The target is a cytidyltransferase-like domain-containing protein from Opitutae bacterium.

Target sequence: MKTTNRFPVSSTNYSLDHALKARSLAKAKGEKFVLTNGCFDILHAGHALALKESSQKGDVLWVGINSDQSIKNIKGSGRPIMSESYRAYLLASLVSVSGVFIFHKDNISEEIAVLSPDVYVKSSDYTLDTLDSKERMSLEKVGAVIEFVEMVDGLSTSSIIDKISQNTSI

Starting minibinder sequence: HLTREERREEEREDLELIIAGLEAELEEYAEAAAADDDDDDDDDPDDPNSPAGKARDRRRKARATRSHLKSLRRELAELERQ

Backbone model:
């Protein structure tokens, strides 16, 4: 059976240049620009809650997501489950998310330097001491306020995958 | 619930606001560069706190700002052509 690709966007729709335009607009309007990042492989309610809380720390929220290759480098060849264009599309569909861009390295330090966010948000599983050192340096250089949000217990991409794998009769 | 024409007008206004801000930034970079003392040749430009390092960083920011402006001006011209 042959299917057609009618998906309306590609990975190039989620560029750092789009984020920079939004960053420049926020600055011109005196709005706080909030940045966060992650893989967001299988989108779940824990993601949506964390992104809502992140958005409340400023006026616009932009989310950097790892490219497919970056995820493979970090998590191995079995990930991602969802391609980067689909992950970006789903995130961009959330009311709390103003925009999404894809980054290609294992950390977001270069993008932090370009965007100069007012607020940067990370999962509370991290502390100031456990942040990636390049990201920490970029955040300090641009003067970003670093905020942490709590994750929801029991909600993770890994737990979803495990539950599906255990139930092969679906 | 914006009409197509209302969305175009809002986008035009946004682009104009950004462009004006970036033009002001470029003017600030040009003023700082004109004030630079070219006689500080033994500075270490790889030291971000040195005068040479700050001048290099300023030139890099100016190049990035000019590239961003060029892209936005093209976008505005395309929007107005429609």
């Amino acid at each position: 059976m042959k299917t057609t690709n009618r998906f309306p966007v590609s990975s190039t729709n989620y560029s750092l240049d789009h984020a920079l335009k939004a960053r420049s607009l926020a600055k011109a309007k005196g709005e706080k620009f909030v940045l966060t990042n992650g893989c967001f492989d299988i989108l779940h309610a824990g993601h949506a809650l964390a992104l809502k809380e992140s958005s409340q720390k400023g006026d616009v929220l932009w989310v950097g997501i790892n490219s497919d290759q970056s995820i493979k480098n970090i998590k191995g060849s079995g990930r991602p489950i969802m391609s980067e264009s689909y992950r970006a599309y789903l995130l961009a569909s959330l009311v709390s998310v103003s925009g999404v861009f894809i980054f290609h390295k294992d950390n977001i330090s270069e993008e932090i330097a370009v965007l100069s966010p007012d607020v940067y948000v990370k999962s509370s599983d991290y502390t100031l001491d456990t942040l990636d050192s390049k990201e920490r340096m970029s955040l300090e250089k641009v003067g970003a306020v670093i905020e942490f949000v709590e994750m929801v217990d029991g909600l993770s991409t890994s737990s979803i995958i495990d539950k599906i794998s255990q139930n092969t009769s679906i | 619930h914006l009409t197509r024409e209302e969305r175009r007008e809002e986008e035009r206004e946004d682009l104009e606001l950004i462009i004006a801000g970036l033009e002001a930034e470029l003017e600030e970079y040009a003023e700082a560069a004109a004030a630079d003392d070219d006689d500080d040749d033994d500075d270490d430009p790889d030291d971000p706190n040195s005068p040479a390092g700050k001048a290099r960083d300023r030139r890099r920011k100016a190049r990035a700002t000019r590239s961003h402006l060029k892209s936005l001006r093209r976008e505005l011209a395309e929007l107005e052509r429609q």

All structures and binding outcomes here are computational estimates, and none has been measured.

## Candidate 1

With D14S, E25D and E75R, predicted affinity falls sharply. In the starting binder, helix 1 residue D14 rests against target L25, while E25 and helix 2 residue E75 form salt bridges with target K27 and K21, respectively. The variant cannot be placed reliably. Shortening one acid and reversing the other's charge may undo both pairings, but the effects cannot be separated.

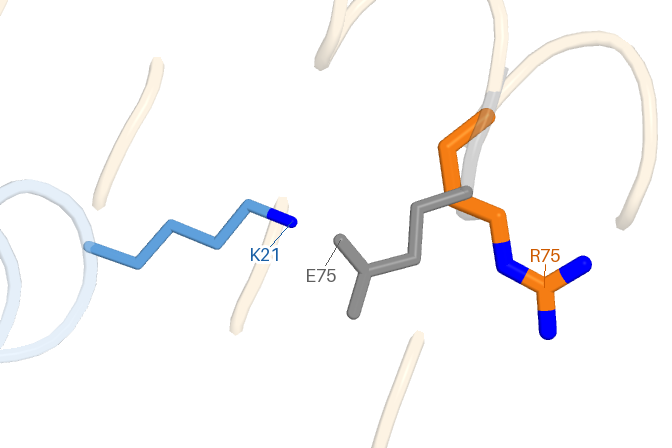
E75R is shown near target K21, with the old side chain gray, the new one orange and target residues blue. The close-ups each come from a single predicted structure, whose polar contacts are dashed; a bond that most other predictions lack is treated as absent in the text.

## Candidate 2

Y29L, in helix 1, gives a predicted gain. Neither tyrosine nor leucine touches the target consistently, so contacts do not explain it. Leucine might favor the helix or pack better within the binder. This becomes the working design.

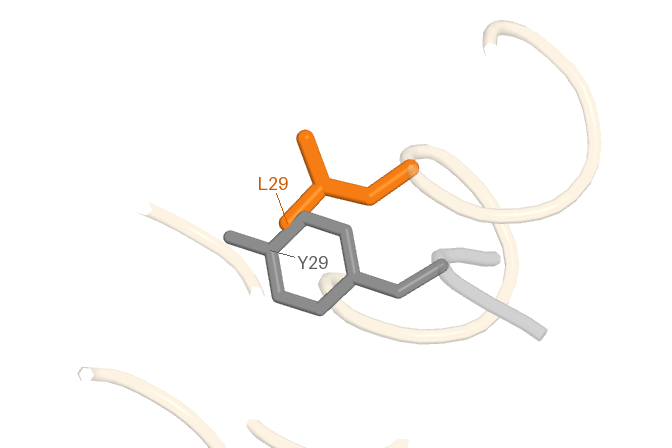
Y29L is shown, with no target residue near enough to draw.

## Candidate 3

Predicted affinity decreases with R56K and D57R in helix 2. Binder position 56 has no lasting target contact before or after. D57, however, forms a salt bridge with target K141 that arginine cannot replace, making it the likelier source of the loss. Both swaps are dropped.

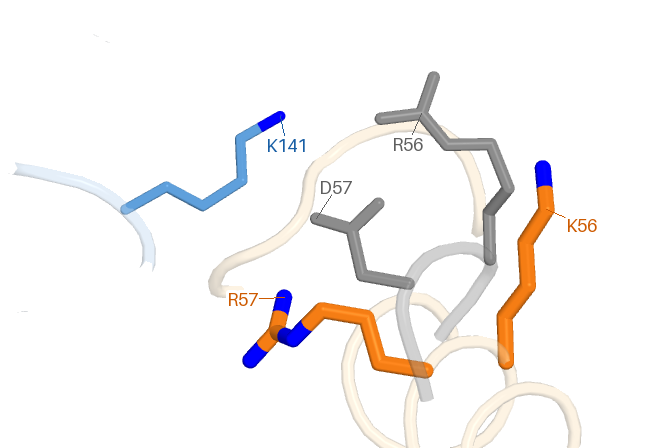
D57R and R56K are shown with target K141.

## Candidate 4

D14E, I18L and K61N bring a large predicted loss. In the working design, D14 lies against target L25, I18 against target S24 and L25, and K61 in helix 2 just grazes target S116. No dependable binding mode emerges for the variant. Even conservative swaps alter reach and branching, which could spoil the fit of helix 1, though K61N may also contribute.

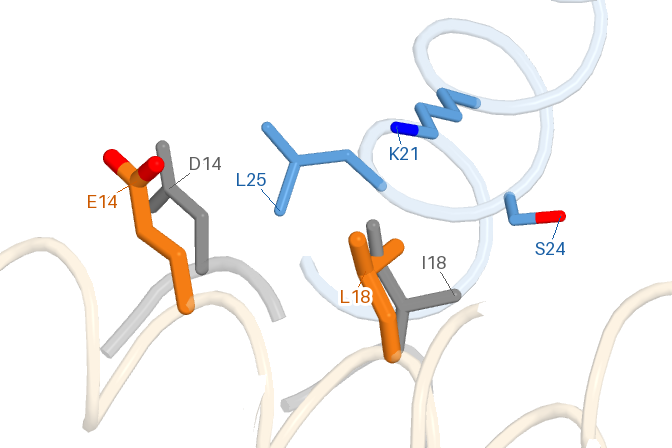
I18L and D14E are shown with target K21, S24 and L25.

## Candidate 5

R60F, in helix 2, lowers predicted affinity. Neither the arginine nor the phenylalanine holds a contact with the target, leaving the decrease without a clear structural cause. The working design is unchanged.

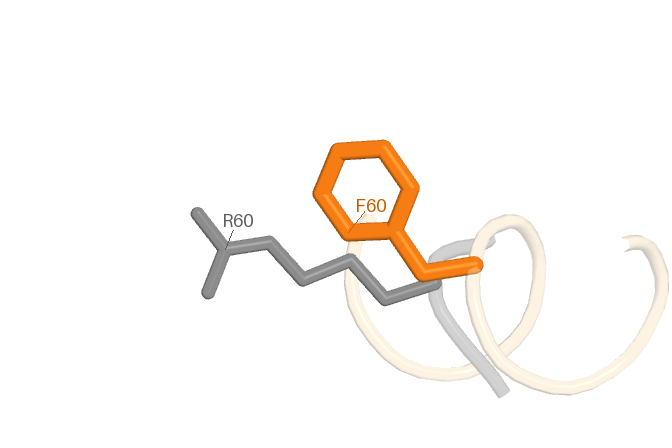
R60F is shown, with no target residue within drawing range.

## Candidate 6

When L15H, I18V and H68R are combined, predicted affinity drops steeply. Binder L15 leans on target K21, and I18 on target S24 and L25. From helix 2, H68 meets target L20 and hydrogen-bonds to S24. The variant's position is uncertain. Reduced nonpolar surface on helix 1 and a new positive charge near target K21 are both plausible causes.

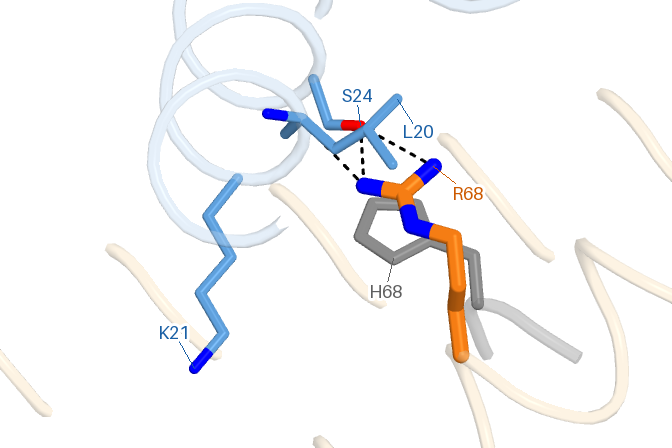
H68R is shown with target L20, K21 and S24.

## Candidate 7

The helix 1 swaps E11S, D14S and L17R produce a large decrease in predicted affinity. Beforehand, binder E11 brushes target K21, D14 meets target L25, and L17 sits against target A28. Afterward, no convincing complex is found. Removing two acids and adding arginine probably suits this lysine-rich target helix poorly.

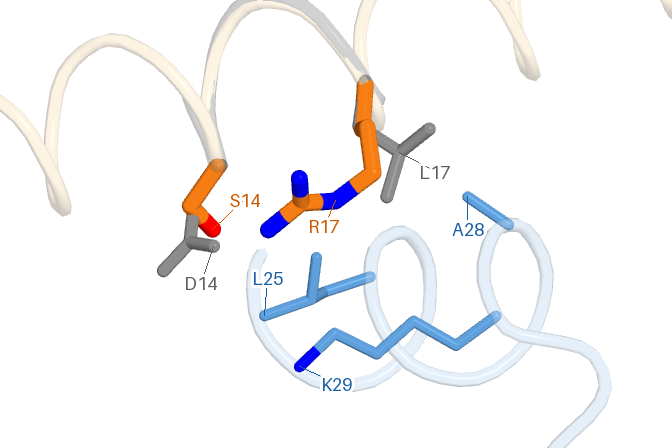
L17R and D14S are shown with target L25, A28 and K29, with the variant superimposed on the earlier design's pose.

## Candidate 8

E75T alone causes a large predicted loss. Binder E75 forms a salt bridge with target K21, whereas threonine is short and neutral, and the variant has no well-defined placement. This single swap suggests that the charge pair is an important anchor, consistent with the loss in candidate 1, which includes E75R.

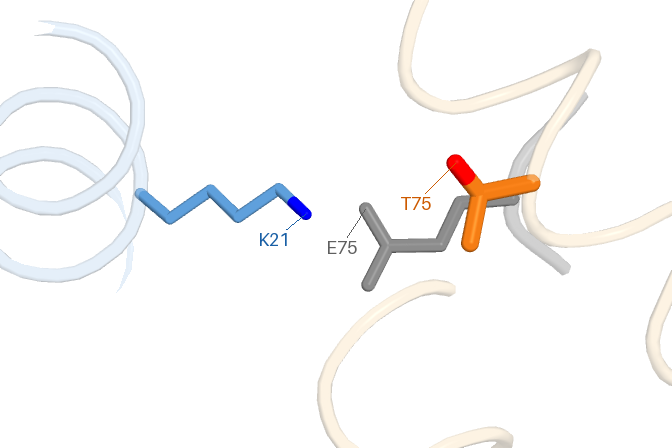
E75T is shown with target K21.

## Candidate 9

Predicted affinity falls markedly with L17S and E25R. In the working design, binder L17 covers target A28 and E25 pairs with target K27. The variant cannot be docked with confidence. Serine offers less nonpolar surface and arginine could repel the lysine, so either swap may be responsible.

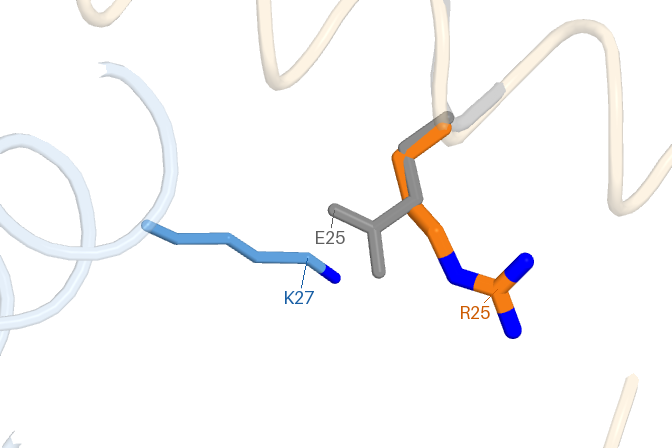
E25R is shown with target K27, with the variant overlaid on the earlier design's pose.

## Candidate 10

D14R with E25L results in a large predicted loss. The swaps replace the binder aspartate beside target L25 and the glutamate paired with target K27, and the resulting arrangement is unresolved. As in candidates 7 and 9, helix 1 becomes less negative, plausibly weakening its attraction to the target's lysines.

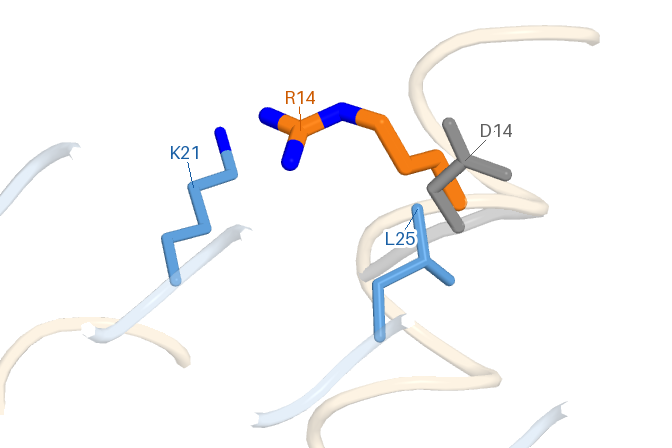
D14R is shown with target K21 and L25, with the variant aligned to the earlier design's pose.

## Candidate 11

With E11Y, predicted affinity decreases. Binder E11 only skims target K21, while tyrosine makes a hydrogen bond to it. The new bond may not repay the loss of negative charge, since electrostatic attraction can act without close contact. The swap is not kept.

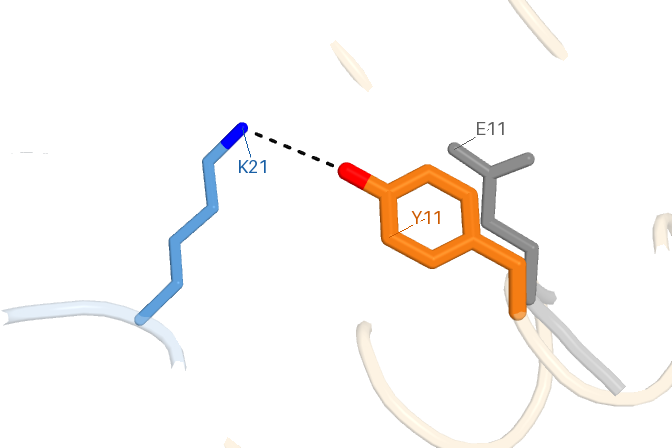
E11Y is shown with target K21.

## Candidate 12

E11R reduces predicted affinity sharply. The glancing contact between binder E11 and target K21 gives way to a model with no reliable orientation. Together with E11Y, this suggests a charge preference: a neutral residue costs something, and a positive one costs much more.

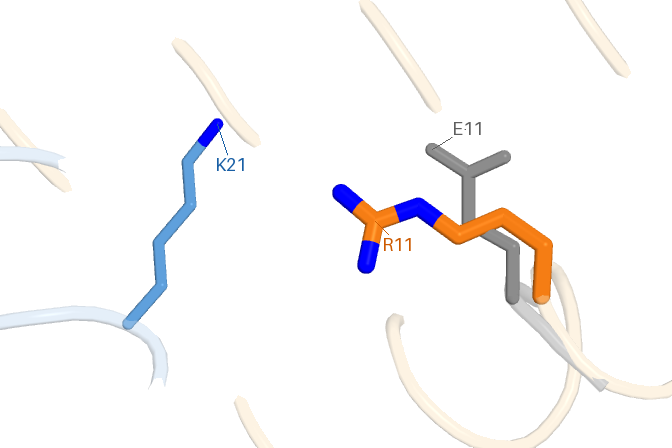
E11R is shown with target K21.

## Candidate 13

Predicted affinity rises with A64V and L72I in helix 2. Binder position 64 has no persistent target contact in either form, and I72 lies against target K21 as leucine did. Elsewhere, binder D14 gains a salt bridge with target K29 and E75 adds packing against K21, while L17 leaves target A28. The branched side chains may adjust how the helices sit, but neither swap is tested alone. Both join Y29L in the working design.

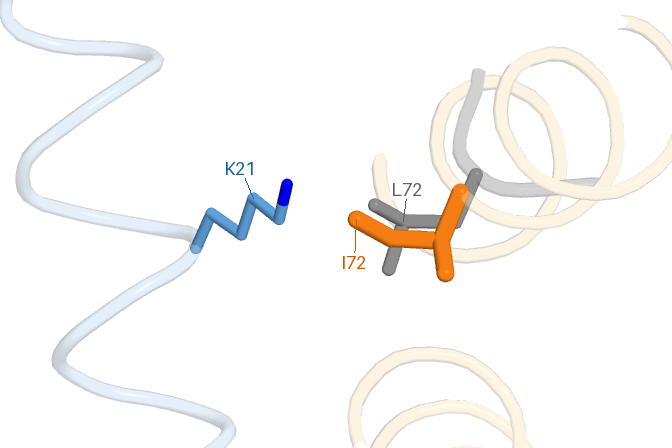
L72I is shown with target K21.

## Candidate 14

H68F gives a predicted loss. Binder H68 touches target L20 and hydrogen-bonds to S24; phenylalanine touches both but cannot form that bond. The salt bridge from binder D57 to target K141 also disappears. The larger ring may unsettle helix 2 without adding enough packing to compensate, and the swap is discarded.

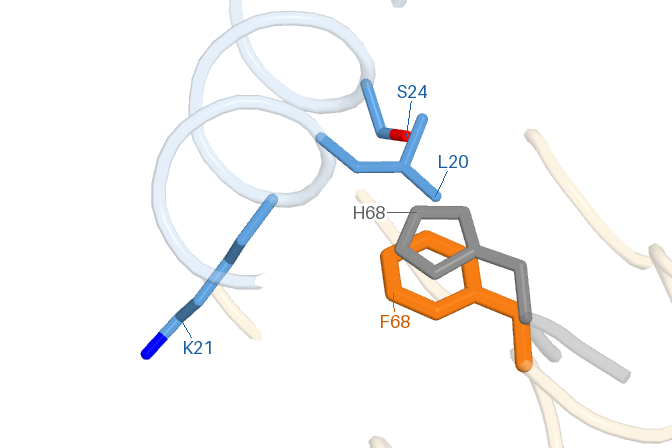
H68F is shown with target L20, K21 and S24.

## Candidate 15

With R60F, S67R and H68V, predicted affinity increases substantially. The binder shifts, and two helix 2 positions that lacked stable contacts engage: F60 nestles against target L16, E110 and V114, and R67 lies along target D17, forming a salt bridge. V68 gives up the histidine's hydrogen bond to target S24 but meets D17, L20 and K21.

On helix 1, binder L17 returns to target A28, and I18 reaches target K21 while trading its packing on S24 for a backbone hydrogen bond. Binder E75 loses its extra packing on K21 but keeps the salt bridge.

Because R60F alone lowers predicted affinity in candidate 5, its value probably depends on its surroundings. The smaller V68 may let helix 2 settle where F60 can reach the target, although no swap can be credited individually. All three are kept.

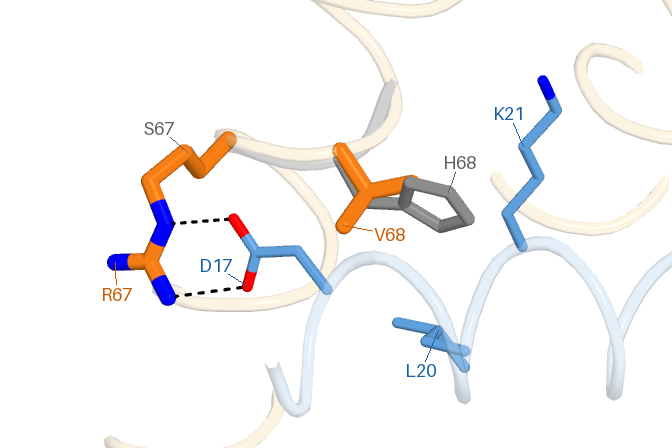
H68V and S67R are shown with target D17, L20 and K21, with the earlier binder superimposed on the new pose.

## Final design and target preferences

Candidate 15 is the best design overall, carrying Y29L, R60F, A64V, S67R, H68V and L72I. Its interface is modelled confidently, and its predicted affinity is far above that of the starting binder.

Final sequence: HLTREERREEEREDLELIIAGLEAELEELAEAAAADDDDDDDDDPDDPNSPAGKARDRRFKARVTRRVLKSIRRELAELERQ

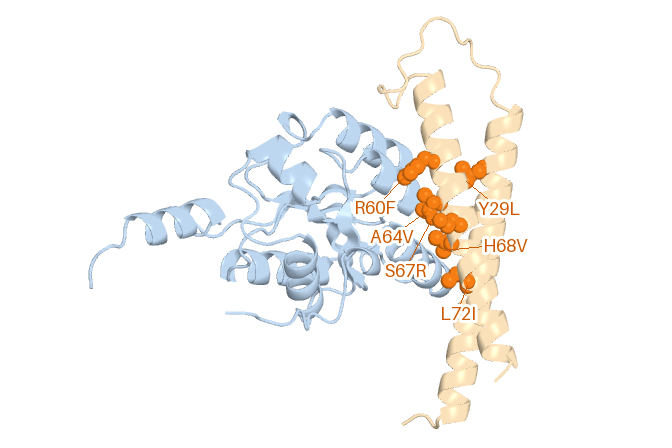
The whole final complex is shown with the target pale blue, the binder pale orange and side chains that differ from the start as orange spheres.

The predictions favor nonpolar packing bordered by complementary charges. On binder helix 1, aliphatic L17, I18 and L22 cover target L20, K21, S24, L25 and A28. On helix 2, aromatic F60 and branched V64, V68 and I72 span target L16, L20, K21 and V114. Binder K61 also rests on V114, and loop residues P48 and N49 meet target M137.

Around this core, the models favor acids at binder positions 75, 14 and 57, opposite target K21, K29 and K141, and arginines at 67 and 56, opposite target D17 and E110. Single swaps support keeping E75 and E11, even though E11 makes no firm contact in the final model. The case for binder E25 is weaker: it is changed only in combinations, and its bridge to target K27 is absent at the end.

The predictions argue against removing acids or adding positive charge near the target's lysines, replacing helix 1's aliphatic contacts with polar residues, and putting phenylalanine at binder position 68. They favor phenylalanine at 60 only alongside the other helix 2 swaps, in a pose that brings the ring against target L16 and V114.